Designing a minibinder against a recombinase catalytic domain

The binder covers a surface of helices, loops and a little strand, mixing charged and hydrophobic side chains, on a resolvase/invertase-type recombinase catalytic domain.

Target: MEGCIMERNERKPLRVAVYCRLARADGENIVLDAQREKLRVYAKEQGYAIVAEITEISSGLSLNRPGIRELCGLAHRRAMDAVLTVNLSRLGRNTGDVLHLVGKLKKQRVTIHTLQGNPLPAYRQIVRAMGHIKE

Starting binder, 94 residues: NEAARRRAARNAKLFAQNAKKAQRIQTKVLAVASGDVTMTPGEMDELEEEIMDLMDDVEMEAESSPPEMQEKLEAILALLMILLFLIKRIRRSQ

Folding the sequences together gives this model.
Amino acid sequence: MEGCIMERNERKPLRVAVYCRLARADGENIVLDAQREKLRVYAKEQGYAIVAEITEISSGLSLNRPGIRELCGLAHRRAMDAVLTVNLSRLGRNTGDVLHLVGKLKKQRVTIHTLQGNPLPAYRQIVRAMGHIKE
Amino acid sequence: NEAARRRAARNAKLFAQNAKKAQRIQTKVLAVASGDVTMTPGEMDELEEEIMDLMDDVEMEAESSPPEMQEKLEAILALLMILLFLIKRIRRSQ
């Protein structure tokens, strides 16, 4: 029986970095911890392998922050296949920045998985339209 | 039960408050974008702060809400991100 038990028939789990962000701390980090746990449960349900859990308290107004640098480092080292987050808004609060980050990660073969919809096509459409509006 | 009903009523009230604030902000931003309203640099700073503060509130509420309500709040958050981007674009063109 050739090939039936080969590596190709056995799927390796997708390696994900869990990314959590909240603009304000709530003292005991109850809300941030709940975000992390929700993503852990989802990853288990999907059969993902969690290779990193990144949490930070930040406004998300700039991509120049430790959590994003860590994601980019993992992508550069080919240490992950995807980023798992609740929604794209957790990666950033500037739609142009989010599109830039997603594109950068895609070039490194890292995808973004979200629990709540996928606003990426709408973001692309809006940024494109606003890039053409001068007055 | 009574506890669940009270939580649902509170969540609905907070959602309505945040949605109303977002709508007022949208009206202001669109009026500025259309040229119907002119704002000073200080007024624009205040508008951006108002948007960012509401984004903080909406984000926190979303994480504390049931999945259906969280989905609606994430839509408000996406709208606020668009409005902030539009205001910043308008300011750069001036």
């Amino acid at each position: 029986m050739e090939g039936c038990i080969m590596e190709r028939n056995e799927r390796k789990p997708l390696r994900v970095a869990v990314y959590c962000r909240l603009a304000r701390a709530d003292g005991e980090n109850i809300v941030l911890d709940a975000q992390r746990e929700k993503l852990r449960v989802y990853a288990k349900e999907q059969g993902y392998a969690i290779v990193a859990e990144i949490t930070e308290i930040s406004s998300g107004l700039s991509l120049n922050r430790p959590g994003i640098r860590e994601l980019c480092g993992l992508a550069h080292r080919r240490a992950m296949d995807a980023v798992l987050t609740v929604n794209l808004s957790r990666l950033g609060r500037n739609t142009g920045d989010v599109l830039h980050l997603v594109g950068k990660l895609k070039k490194q073969r890292v995808t973004i998985h979200t629990l709540q919809g996928n606003p990426l096509p709408a973001y692309r459409q809006i940024v494109r339209a606003m890039g053409h509006i001068k007055e | 039960n009574e506890a669940a009903r009270r939580r649902a009523a509170r969540n609905a009230k907070l959602f309505a408050q945040n949605a109303k604030k977002a709508q007022r902000i949208q009206t202001k931003v669109l009026a500025v974008a259309s040229g119907d309203v002119t704002m000073t640099p200080g007024e624009m700073d205040e508008l951006e702060e108002e948007i960012m503060d509401l984004m903080d509130d909406v984000e926190m509420e979303a994480e504390s809400s049931p999945p259906e309500m969280q989905e609606k709040l994430e839509a408000i958050l996406a709208l606020l991100m668009i409005l902030l981007f539009l205001i910043k674009r308008i300011r750069r063109s001036q």

All complexes here are modelled, and the outcomes drawn from them are computed, not measured. Each mutant edits the binder and is compared with the template, the best design so far.

How does E63W+A78I+M81Q affect binding? Prediction: binding suffers badly, and the template stays. Binder Glu63 loses the charge that pairs with target Lys38 and Arg90, Met81 turns polar where it rests against target Tyr123, and Ala78 grows beside that ring. The mutant has no reliable pose, leaving the cause open.

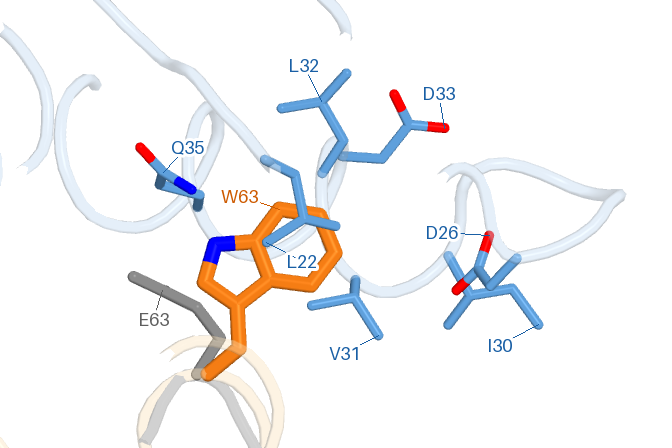
E63W, overlaid on the template's pose near target Val31 and Gln35, with the old side chain gray, the new orange and target residues blue. Throughout, dashed lines are the polar contacts of just the one model drawn; some don't hold up in repeat predictions, and the text doesn't count them.

Does E71V+L77Y+F85L+L86M weaken binding? Prediction: yes, it does, so the template stays. In the template, binder Leu77 meets target Ser89, while Phe85 and Leu86 cover target Met130. Reshaping these side chains may spoil the fit, but the mutant's placement is uncertain.

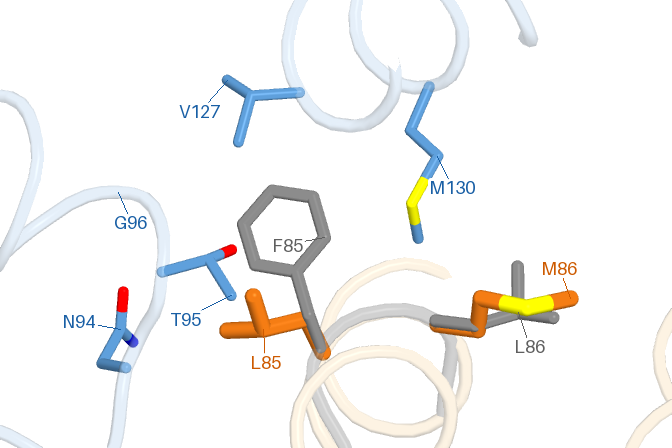
F85L+L86M, overlaid on the template's pose near target Val127 and Met130.

Would ordering E59D+E71Y+S93G give a better binder? Prediction: no, a far worse one, and it is dropped. Binder Glu59 forms salt bridges with target Arg21 and Arg93, whereas the other two positions only graze the target. The shorter aspartate may not reach both arginines, though no dependable pose confirms this.

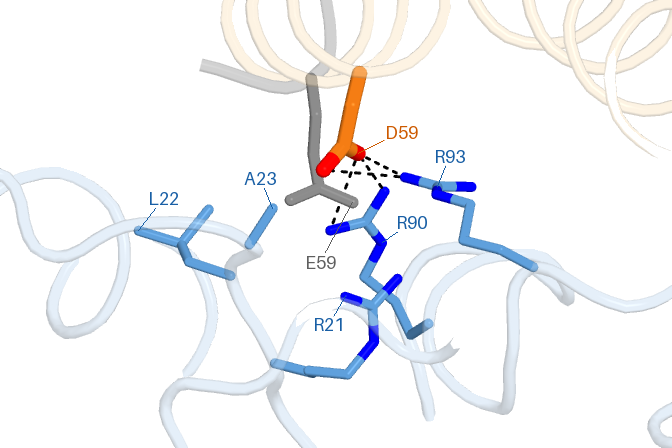
E59D beside target Arg21, Arg90 and Arg93.

What happens to affinity with M55Y+E59R+M60A+Q70W? Prediction: it falls steeply, and the template stands. Binder position 59 turns positive where it faces target arginines, and trimming Met60 removes the side chain lying on target Leu22 and Val31. Either could hurt, but the model cannot place this mutant with confidence.

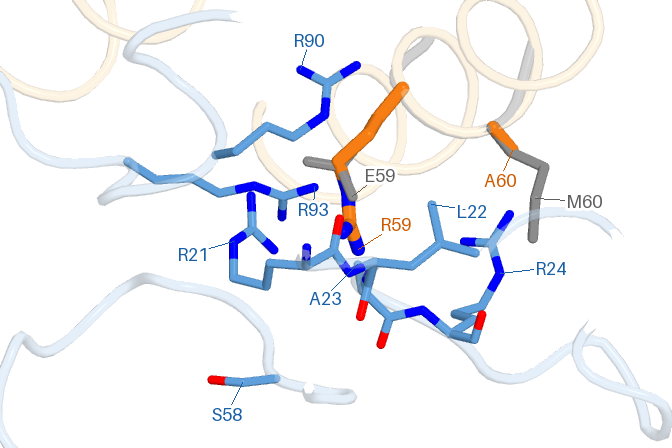
E59R+M60A, overlaid on the template's pose near target Arg21, Leu22 and Arg93.

Should Q23K+M52L+L86F be avoided? Prediction: no, it boosts binding and becomes the template. Binder Phe86 keeps the leucine's contact with target Met130 and adds Ile126, plausibly covering more hydrophobic surface. Binder Leu52 meets target Leu61 as methionine did, and Lys23 makes no lasting contact. No single edit can be credited.

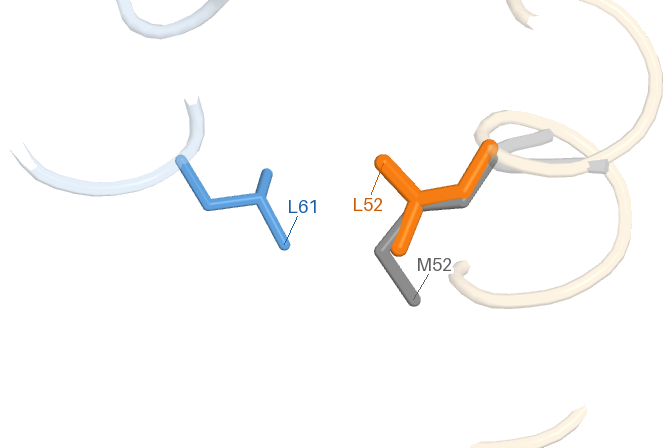
M52L beside target Leu61.

What effect does D56E+F85Q+R89E have? Prediction: binding suffers greatly, and the template is kept. Binder Asp56, paired with target Arg93, is lengthened, Phe85 gives up its ring on target Val127 and Met130, and position 89 reverses charge. Without a trustworthy pose, their effects cannot be separated.

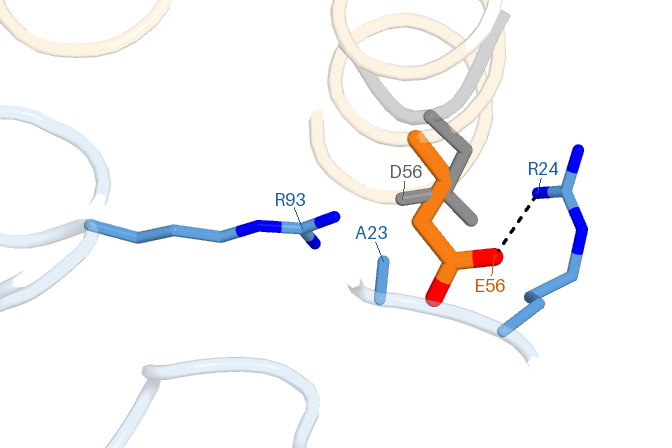
D56E beside target Ala23, Arg24 and Arg93.

Does M55F weaken binding? Prediction: no, it strengthens it and joins the template. Binder Met55 rests on target Arg93, while phenylalanine reaches Ser89 as well. A flat ring can lie well against arginine, which may explain the gain. Binder Ala78 also settles against target Tyr123, although Asp57 loses its salt bridge to target Arg24. Here the credit belongs to one edit.

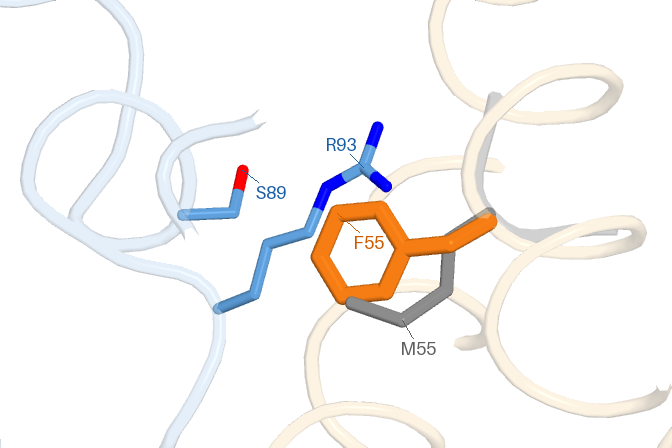
M55F beside target Ser89 and Arg93.

Is K13R worth ordering as an upgrade? Prediction: no, it gives an equivalent binder and is not kept. Neither side chain, on the binder's first helix, holds a contact with the target.

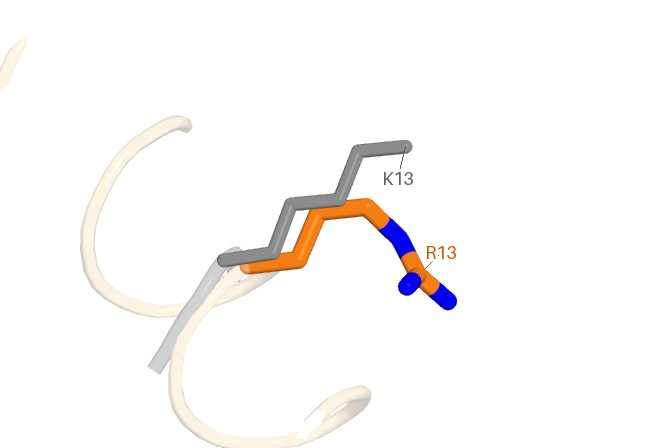
K13R, with no target residue close enough to draw.

What happens to affinity when A16R is introduced? Prediction: it holds steady, so the template stays. This first-helix position is also off the interface before and after. Binder Gln70 loses its contact with target Gln116, apparently at little cost.

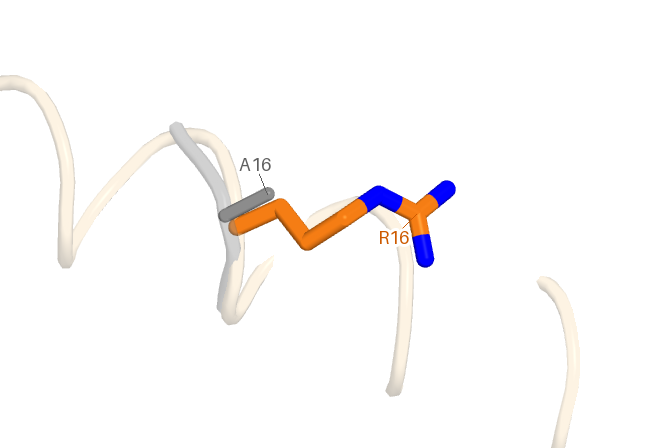
A16R, with no target residue within drawing range.

Should A62F+E71K+A78Q be avoided? Prediction: no, binding gains, and all three edits carry forward. Binder Phe62 reaches target Val86 and Gln116, where alanine made no steady contact, and Gln78 lies against target Pro119 as well as Tyr123. Binder position 71 still only brushes the target. The added packing may outweigh the loss of the bonds from binder Glu63 and Gln70 to target Lys38.

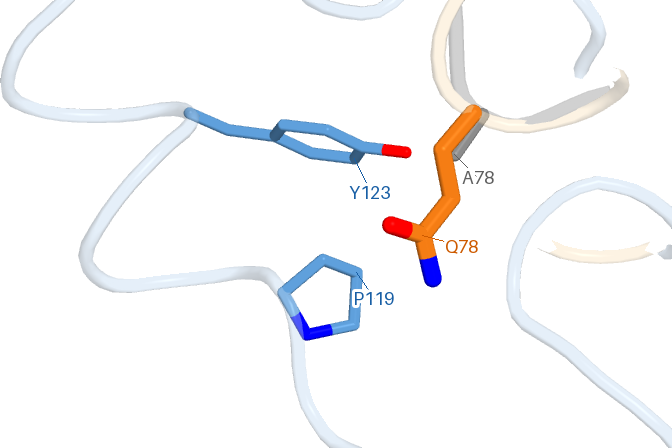
A78Q beside target Pro119 and Tyr123.

How does L52N+E63D+I82F+K88R affect binding? Prediction: binding improves, making this the template. Binder Asn52 keeps target Leu61 and adds hydrogen bonds to Arg93. Binder Arg88 reaches target Asn94 and forms a salt bridge with Asp97, which lysine did not. Binder Phe82 adds packing on target Thr95, while Asp63 retains the bonds to target Gln35 and Arg90. The new polar pairings probably help, though none is tested alone.

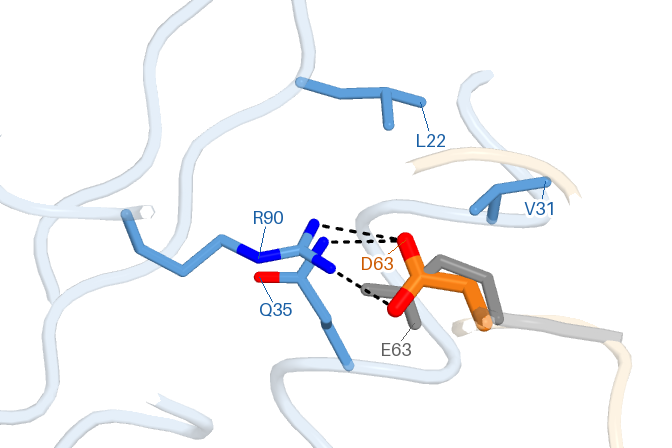
E63D beside target Val31, Gln35 and Arg90.

Does E61D weaken binding? Prediction: no, binding looks unaffected, and the template is unchanged. Binder position 61 sits on an interface helix, but neither acid keeps a contact with the target.

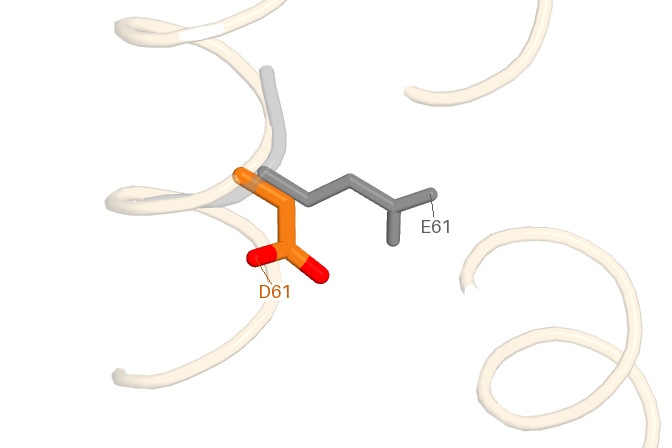
E61D, with no target residue near enough to show.

Would ordering E2S+L30E+F85Q give a better binder? Prediction: no, a worse one, which is set aside. Binder Phe85 lies across target Thr95, Gly96, Val127 and Met130. Glutamine hydrogen-bonds to the Gly96 backbone but packs only on Met130, and binder Met81 and Phe82 lose their hydrogen bonds to Thr95. Losing the ring is the likeliest cause, although the other edits, both off the interface, could affect the binder's fold.

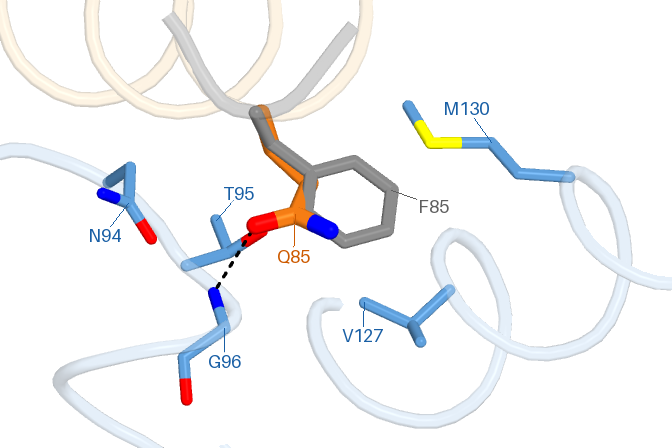
F85Q beside target Gly96, Val127 and Met130.

What happens to affinity with D56E+L77F+F85R? Prediction: it falls sharply, and the template remains. Binder position 85 puts a charge where the ring covers hydrophobic target residues. Binder Asp56, now paired with target Arg24 and Arg93, grows longer, and Leu77 grows bulkier beside target Ser89. No convincing pose emerges to show which matters.

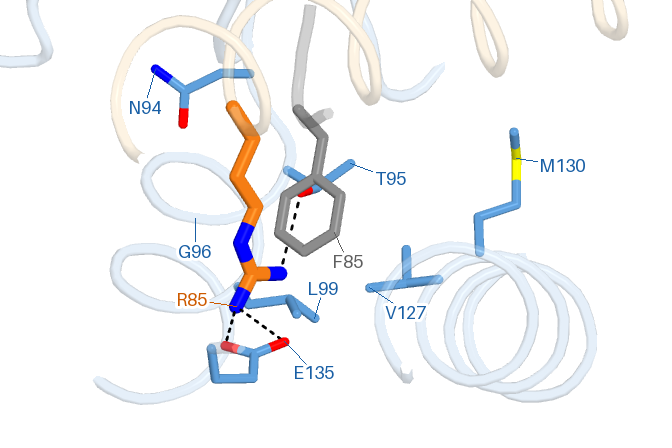
F85R beside target Gly96, Val127 and Met130.

Should D63E+F85I+F86I be avoided? Prediction: yes, binding drops heavily, so the template stays. Binder Ile85 only skims the patch that phenylalanine covered, and Met81 loses its hydrogen bonds to target Thr95. Binder Ile86 still meets target Met130, and Glu63 regains target Lys38 while losing the hydrogen bond to Gln35. Position 85 is the main suspect, suggesting that hydrophobicity without the right shape is not enough.

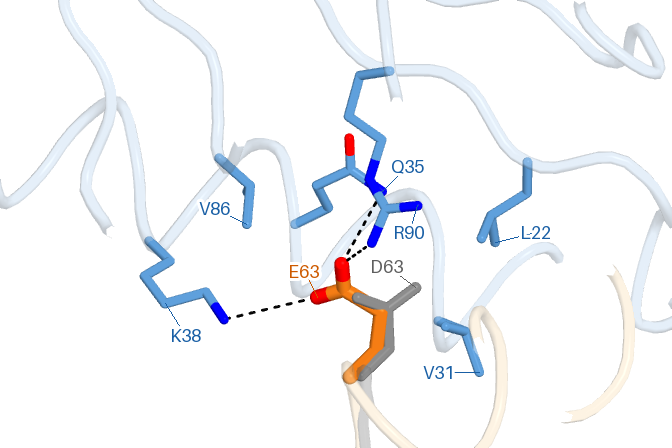
D63E beside target Gln35, Lys38 and Arg90.

What effect does F55M+D56E+R88K+R89E have? Prediction: binding suffers, and the edits are discarded. Binder Met55 loses target Ser89, Glu56 keeps its salt bridge to target Arg24 but not Arg93, and Lys88 loses target Asp97. Binder Glu89 lacks arginine's hydrogen bond to the target's Met130 backbone. These losses probably add up.

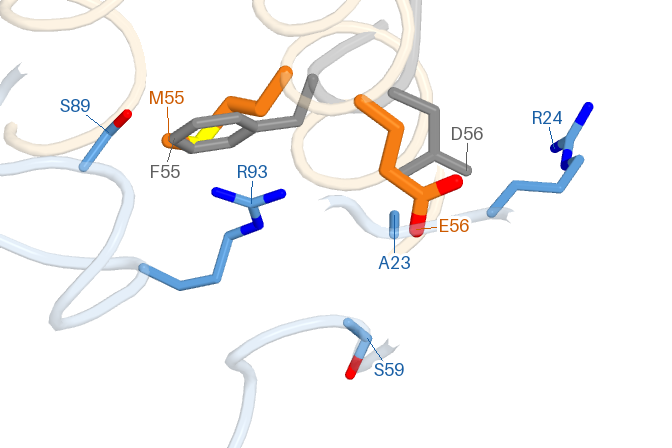
D56E+F55M beside target Arg24, Ser89 and Arg93.

Does F82L+F85L+R88Q weaken binding? Prediction: yes, it does, and the template stays. Binder Leu82 keeps target Ile126 but loses Thr95 and Tyr123, while Leu85 loses target Gly96 and Val127. Neutral Gln88 cannot form the salt bridge to target Asp97. Smaller side chains appear to leave this surface underfilled.

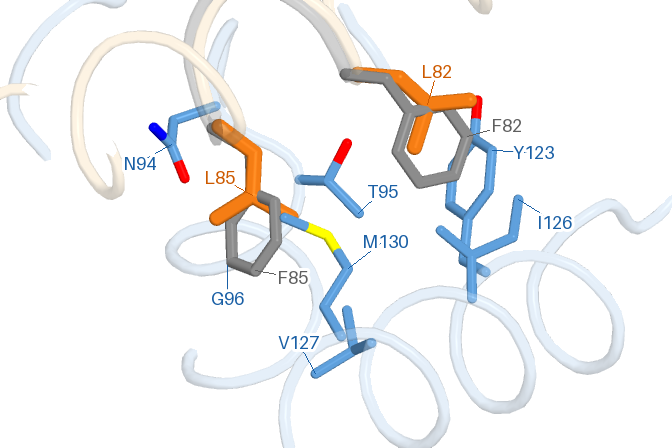
F85L+F82L beside target Thr95, Tyr123, Ile126 and Val127.

The best design is the template left by L52N+E63D+I82F+K88R. It has a confidently modelled interface and is predicted to bind far better than the start, from which it differs by Q23K+M52N+M55F+A62F+E63D+E71K+A78Q+I82F+L86F+K88R.

Final binder: NEAARRRAARNAKLFAQNAKKAKRIQTKVLAVASGDVTMTPGEMDELEEEINDLFDDVEMEFDSSPPEMQKKLEAILQLLMFLLFFIRRIRRSQ

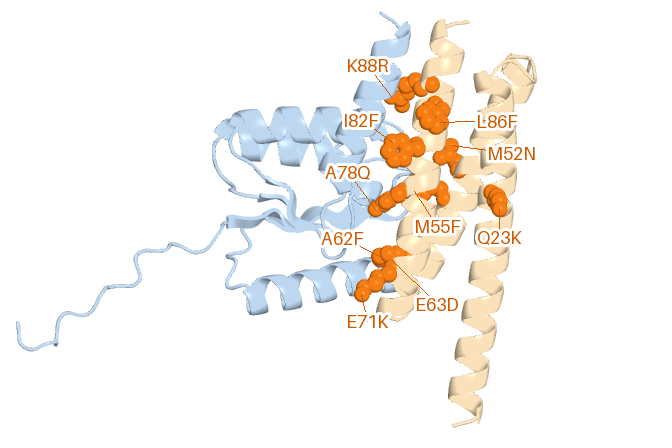
The final complex, with the target pale blue, the binder pale orange and side chains changed from the start as orange spheres.

On the binder's second helix, the predictions favor acids facing the target's arginines: Asp56 for Arg24 and Arg93, Glu59 for Arg21 and Arg93, and Asp63 for Arg90. Around them, binder Phe55 and Asn52 engage target Arg93, Met60 covers target Leu22 and Val31, and Phe62 reaches target Val86.

On the third helix, they favor large hydrophobic side chains, binder Met81, Phe82, Phe85 and Phe86, over the target surface formed by Thr95, Tyr123, Ile126, Val127 and Met130. Binder Arg88 pairs with target Asp97, and Arg89 with the target's Met130 backbone.

The predictions argue against replacing binder Phe85, lengthening Asp56, shortening or reversing Glu59, and making position 89 acidic, though each was tried only alongside other edits. Lone edits away from the interface bring no predicted gain.